# A nanobody against a Synechococcus SRPBCC protein

The target is an SRPBCC domain-containing protein from an unclassified Synechococcus.

Target sequence: MTISLQHSINVNASPATVYQALTNLDQIARWHCGQVNGEVAIGQTLTLESDEGPTFTWTTRELIPSSKIVQQCTQGPGSSTGKALTFQLRESGQHTSIELSHDGWDPADPHLPRCNTHWGHVLHRLKAYVDQ

Starting nanobody, numbered sequentially along the chain: QVKLEESGGGLVQAGGSLRLSCAASGRTSSINAVGWFRQTPGKERELVAAIVFSINLTHYADSVKGRFTISRDNAKSTVYLQMNSLKPEDTAVYYCAAREKYSKEDYWGPGTQVTVSS

The two are predicted to dock like this:
């Protein structure tokens, strides 16, 4: 039994603006709390170091401009390696709907509740950045 | 130990609805997740829907999103699968499986047949 964490948030910015906030390294560095290294491009790695948490390395697997980003954890703590992270962007009236899916979870994993809270926090930080 | 028993299967016409029940008995307080799987002959079981109790998370296969709804009745230790807009492709044996917190092993029910006629 393998499940996904799923989160959704509406932001007051275009899908193109949100896509840039998720893929442009200088922009990621403005809203991520920690160090950001690497590149968001197919087959390339992005390393996110947290000020108060673990370091994750994401390898980009799919990019559809203004629509979709798929990244796979290739280095991280615990059972993180191998899990996929998907951002799906859609226009929703005058807003953009950001749908996040973090796939590959064992429902018995004791870290599941904390990671669920973490993604909510991440999306709110992104919203604060793009809604400026 | 945990025992699971499915009910609510049967024959239904395409476009119809069924509600499956997964009743748990025994040491049910340690269960953190219940999933519904389905299997056709010669194929592997596929996850259809799951509910994770600790975070009240529901998960669905793409093939059933918008048509099936998983829910829980804590008072009866029962998990339901509401199946709407049924298609012949939904014909299968449906199994519930339970996962205890911190366990890597599933408990399985015996299964219930669902048959959708055109």

All structures and changes in binding described here are computed predictions, not experimental observations.

## Trial 1: N32→L and K101→I

Binder N32, in CDR1, hydrogen-bonds to the backbone of target P107, while K101, in CDR3, grazes target A108. Together the swaps are predicted to impair binding. No reliable pose emerges. Leucine cannot make the side-chain hydrogen bond, but either swap could be responsible.

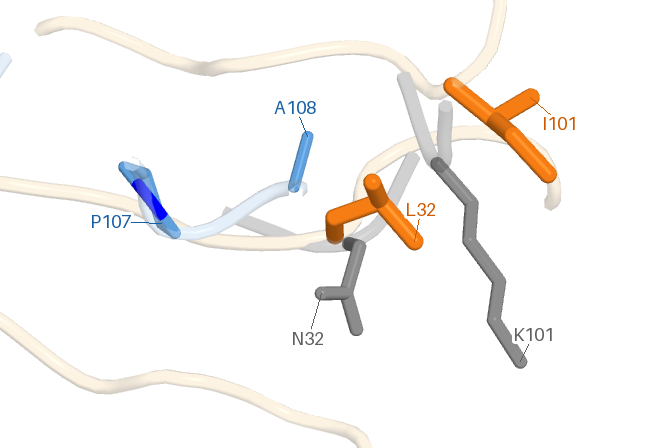
N32→L and K101→I beside target P107 and A108, with old side chains gray, new ones orange and target residues blue. Dashes in these pictures mark polar contacts in a single prediction; the text counts only contacts that most of the models share.

## Trial 2: A33→V

The methyl group of binder A33, in CDR1, rests against target P107. Valine scores far below the reference, which is still the starting design. The variant cannot be placed with confidence, and a branched side chain may simply be too wide to fit against the proline ring.

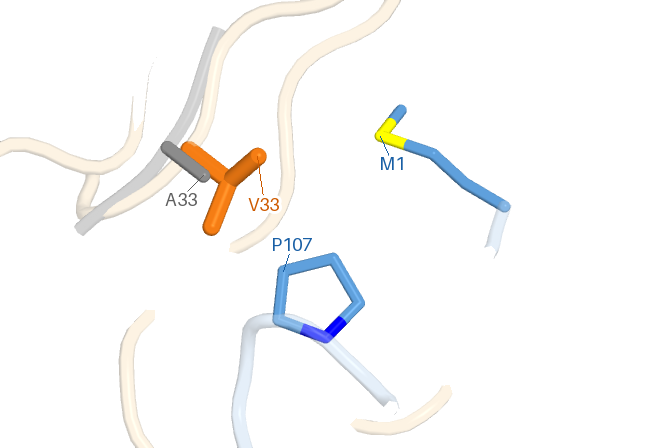
A33→V with target M1 and P107.

## Trial 3: I55→G and R99→M

Binder I55, in CDR2, lies against the target's helical residues L112, P113 and N116. R99, in CDR3, forms a salt bridge with target D106 and touches A108. This pair is predicted to impair binding greatly, and the pose is uncertain. A hydrophobic side chain and a positive charge disappear together, so their costs cannot be separated.

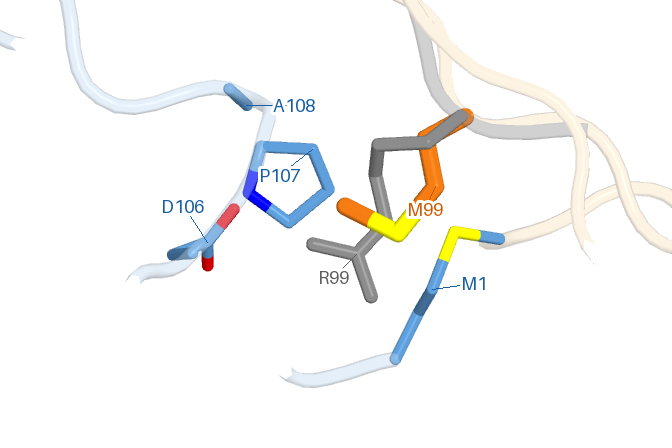
R99→M laid onto the reference pose, with target M1, D106, P107 and A108.

## Trial 4: V34→F and H59→M

Binder V34, in CDR1, only brushes target M1. H59, in CDR2, leans on target I3 and hydrogen-bonds to the backbone of S4. The variant scores above the reference and replaces it.

F34 still hardly reaches target M1, while M59 loses the hydrogen bond but lies along target I3, S4 and Q6. Binder L47 now meets target I3, the backbone of binder Y60 bonds to target Q6, and R99 bonds to the backbone of target M1. Packing of R99 against target A108 and binder Y102 against target P110 is lost. Flexible methionine may fit the target's strand better, though neither swap is tested alone.

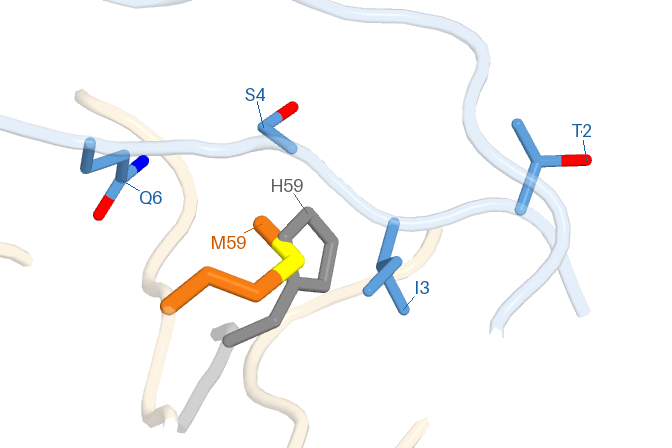
H59→M with target T2, I3, S4 and Q6.

## Trial 5: G35→M

Binder G35, in CDR1, makes only glancing contact with target M1. With methionine here, the design falls far below the reference. There is no dependable pose, but the added side chain probably claims space needed by the target's N-terminus or by the nanobody itself.

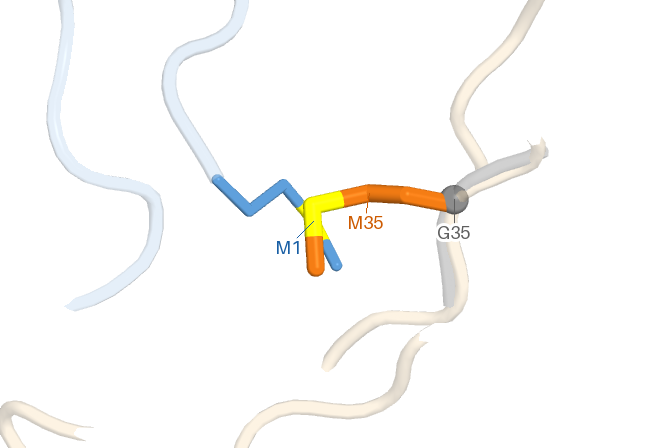
G35→M laid onto the reference pose, beside target M1.

## Trial 6: M59→N

Binder M59 contacts target I3, S4 and Q6. Asparagine is predicted to improve binding and joins F34 in the reference.

N59 keeps the packing against I3 and S4 and restores a hydrogen bond to the S4 backbone. Its packing against Q6 goes, as do the contacts recently gained by binder L47 and Y60. A short amide that satisfies a backbone group on the strand seems to be worth more than broader contact.

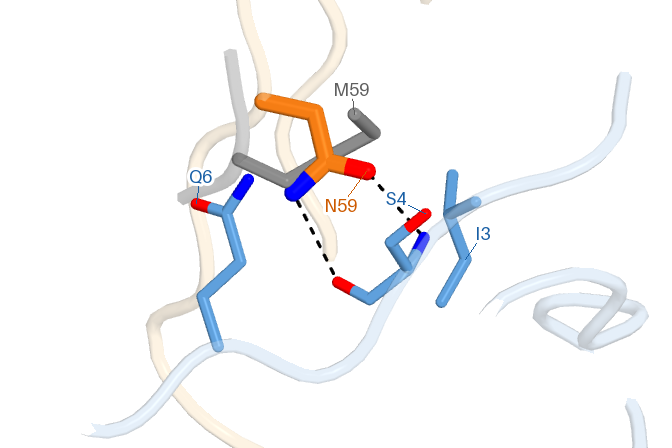
M59→N with target I3, S4 and Q6.

## Trial 7: G35→L

Leucine replaces the binder glycine that lies just within reach of target M1. The swap is predicted to impair binding severely, leaving no trustworthy pose. Since flexible methionine and branched leucine fare alike, lack of room is the likely cause.

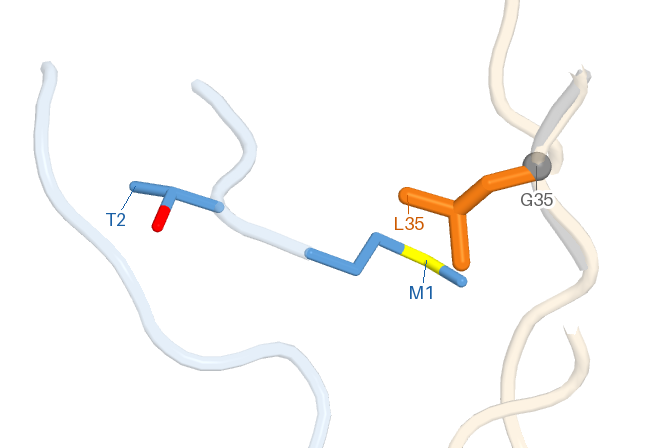
G35→L laid onto the reference pose, with target M1 and T2.

## Trial 8: S103→G

Binder S103, in CDR3, skims target D106 and A108. Glycine scores above the reference and is carried forward with F34 and N59.

G103 retains only a faint contact with A108, and binder N32 loses its hydrogen bond to target P107. These contacts do not explain the gain. Glycine may let the loop adopt a more comfortable backbone shape.

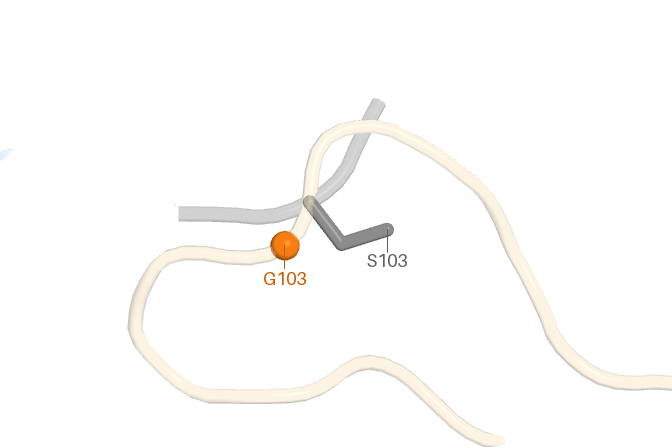
S103→G, with no target residue near enough to be drawn.

## Trial 9: K101→L

Binder K101 sits at the edge of the interface, scarcely touching target A108. Leucine here is predicted to impair binding.

L101 brushes target P107 through P110. Binder N32 regains its bond to P107, and binder Y102 packs against P110 and forms a backbone-to-backbone hydrogen bond with A108. The added contacts do not account for the decline. A largely exposed position may prefer lysine to a hydrophobic residue, which would also fit trial 1.

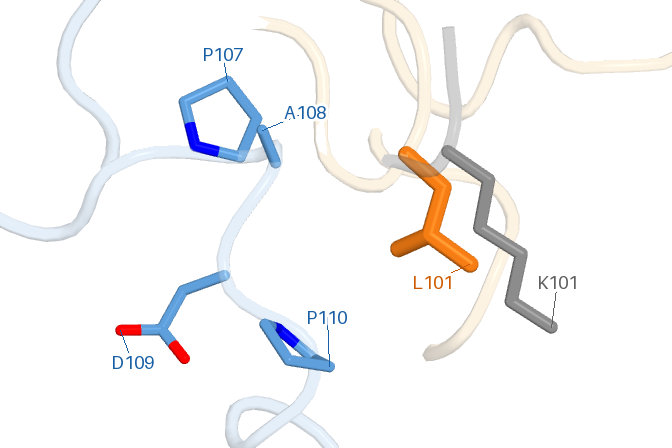
K101→L with target P107, A108, D109 and P110.

## Trial 10: R99→K

In the reference, binder R99 pairs with target D106 and rests on P107. The lysine variant scores below it.

K99 keeps both interactions and adds target A108, while binder N32 and V52 gain contacts with target P107, and Y102 with target P110. Charge alone therefore seems insufficient. Arginine's flat guanidinium group may offer the carboxylate a better hydrogen-bonding geometry.

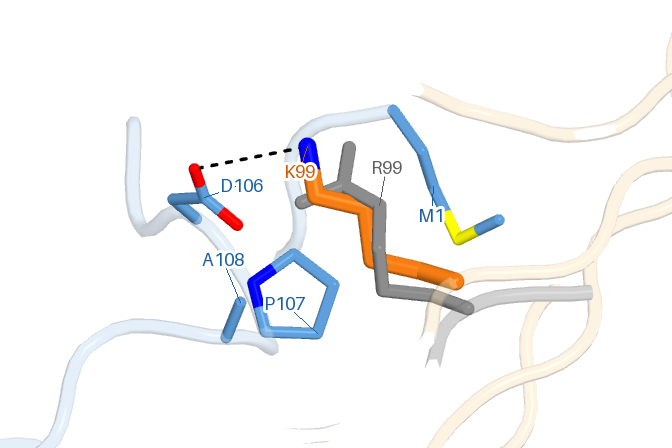
R99→K with target M1, D106, P107 and A108.

## Trial 11: T58→V

Binder T58, in CDR2, has only marginal contact with target Q6. Predicted binding is essentially unchanged, and the reference keeps threonine. V58 is just as peripheral, although binder L57 picks up target I3. The two side chains are similar in shape, and the hydroxyl appears to matter little.

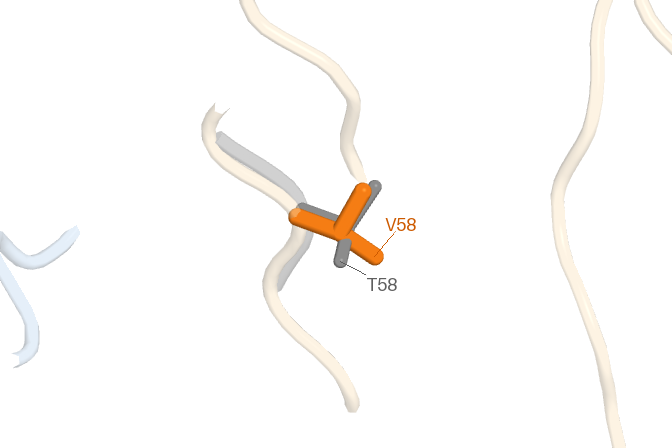
T58→V, with no target residue close enough to appear.

## Trial 12: V52→N

Binder V52, in CDR2, sits against target I3. Asparagine puts the design far below the reference. N52 hydrogen-bonds to the backbone of target P107 and touches L112, but leaves I3. The new bond probably fails to repay the cost of taking an amide out of water and into hydrophobic surroundings.

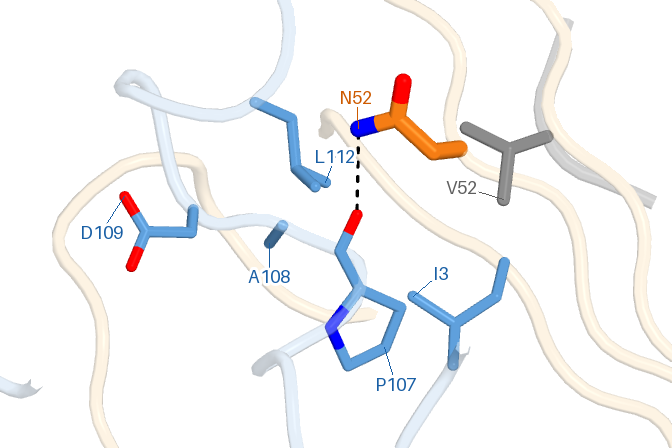
V52→N with target I3, P107, A108, D109 and L112.

## Trial 13: V52→L and D106→T

Binder V52 contacts target I3, and the binder's own D106, in CDR3, packs against target M1 and hydrogen-bonds to its backbone. The combination is predicted to impair binding sharply.

L52 keeps I3 and reaches target P107, whereas T106 loses the hydrogen bond and most contact with M1. Binder N32 regains its bond to P107, and I55 parts from target L112. A loosened N-terminus, crowding by leucine, or both could explain the result.

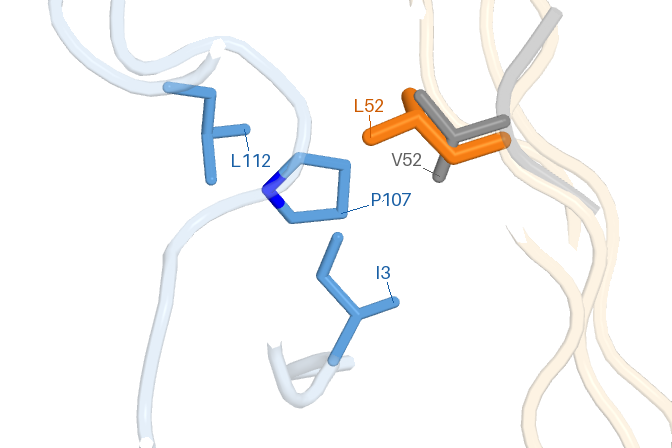
V52→L with target I3, P107 and L112.

## Trial 14: A33→K

A long, charged side chain replaces the binder methyl group that meets target P107. The variant scores far below the reference, and its pose is unresolved. Lysine probably brings both excess bulk and an unpaired charge into a tight, nonpolar space.

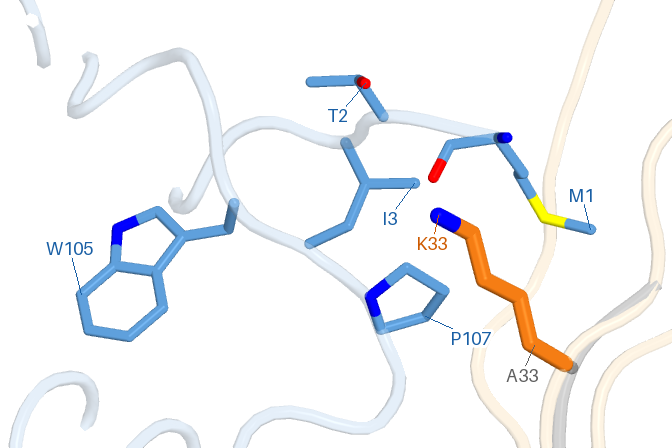
A33→K laid onto the reference pose, with target M1, T2, I3, W105 and P107.

## Trial 15: A33→L

Binder A33, still against target P107, now becomes leucine. This swap is predicted to impair binding heavily, with no reliable placement on the target. Valine, lysine and leucine differ in chemistry but are all larger than alanine, which points to size as the limit.

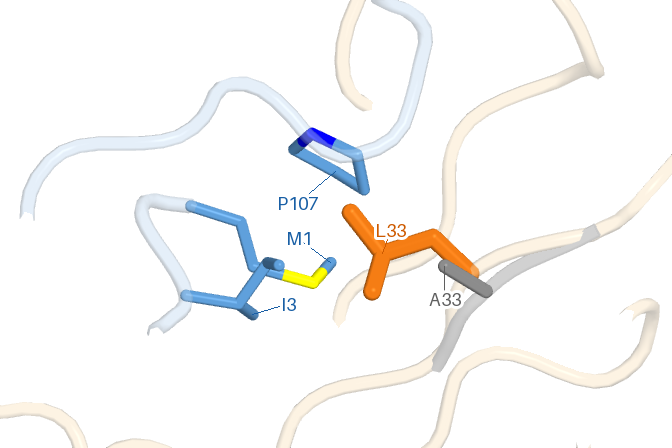
A33→L laid onto the reference pose, with target M1, I3 and P107.

## Trial 16: R99→W

Binder R99 supplies the salt bridge to target D106 and packing against P107. Tryptophan scores far below the reference and yields no convincing pose. Its bulky, neutral ring cannot form the salt bridge, a likely reason that it costs more than lysine does.

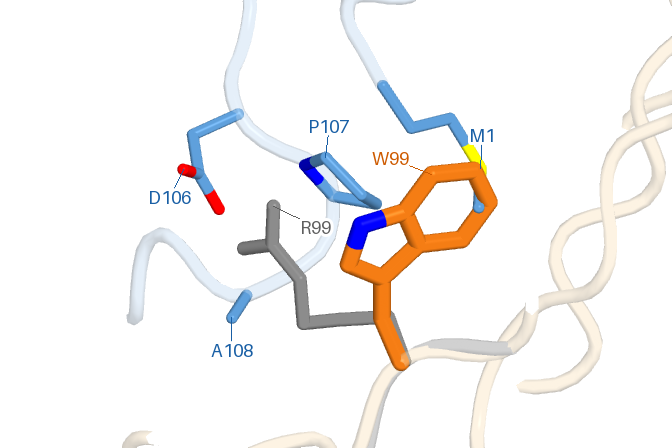
R99→W laid onto the reference pose, with target M1, D106, P107 and A108.

## What the target wants from a binder

The best design is that of trial 8, carrying V34→F, H59→N and S103→G. It scores far above the start, and its predicted interface is confident.

Final sequence: QVKLEESGGGLVQAGGSLRLSCAASGRTSSINAFGWFRQTPGKERELVAAIVFSINLTNYADSVKGRFTISRDNAKSTVYLQMNSLKPEDTAVYYCAAREKYGKEDYWGPGTQVTVSS

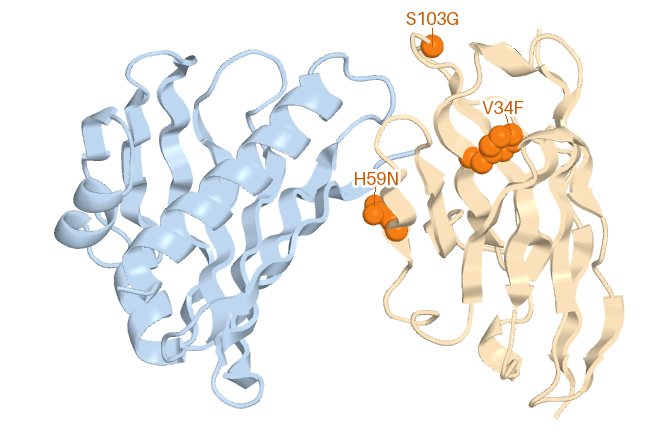
The final complex, with the target pale blue, the binder pale orange and side chains that differ from the start as orange spheres.

The predictions favor a binder that holds both the target's N-terminal segment and the region from D106 to P113. Along the former, binder F37, V52 and L57 provide hydrophobic contacts with target M1, I3 and L5, respectively, while binder N59 and D106 hydrogen-bond to the target backbone at S4 and M1. In the latter, binder A33 fits against target P107, I55 covers target L112 and P113, and R99 pairs with target D106.

On the binder, the preferred choices are arginine at 99, a short amide at 59, a compact hydrophobic residue at 52 and glycine at 103. The predictions argue against larger side chains at 33 or 35, a polar amide at 52 and leucine in place of K101. Additional contacts alone are a poor guide to better predicted binding.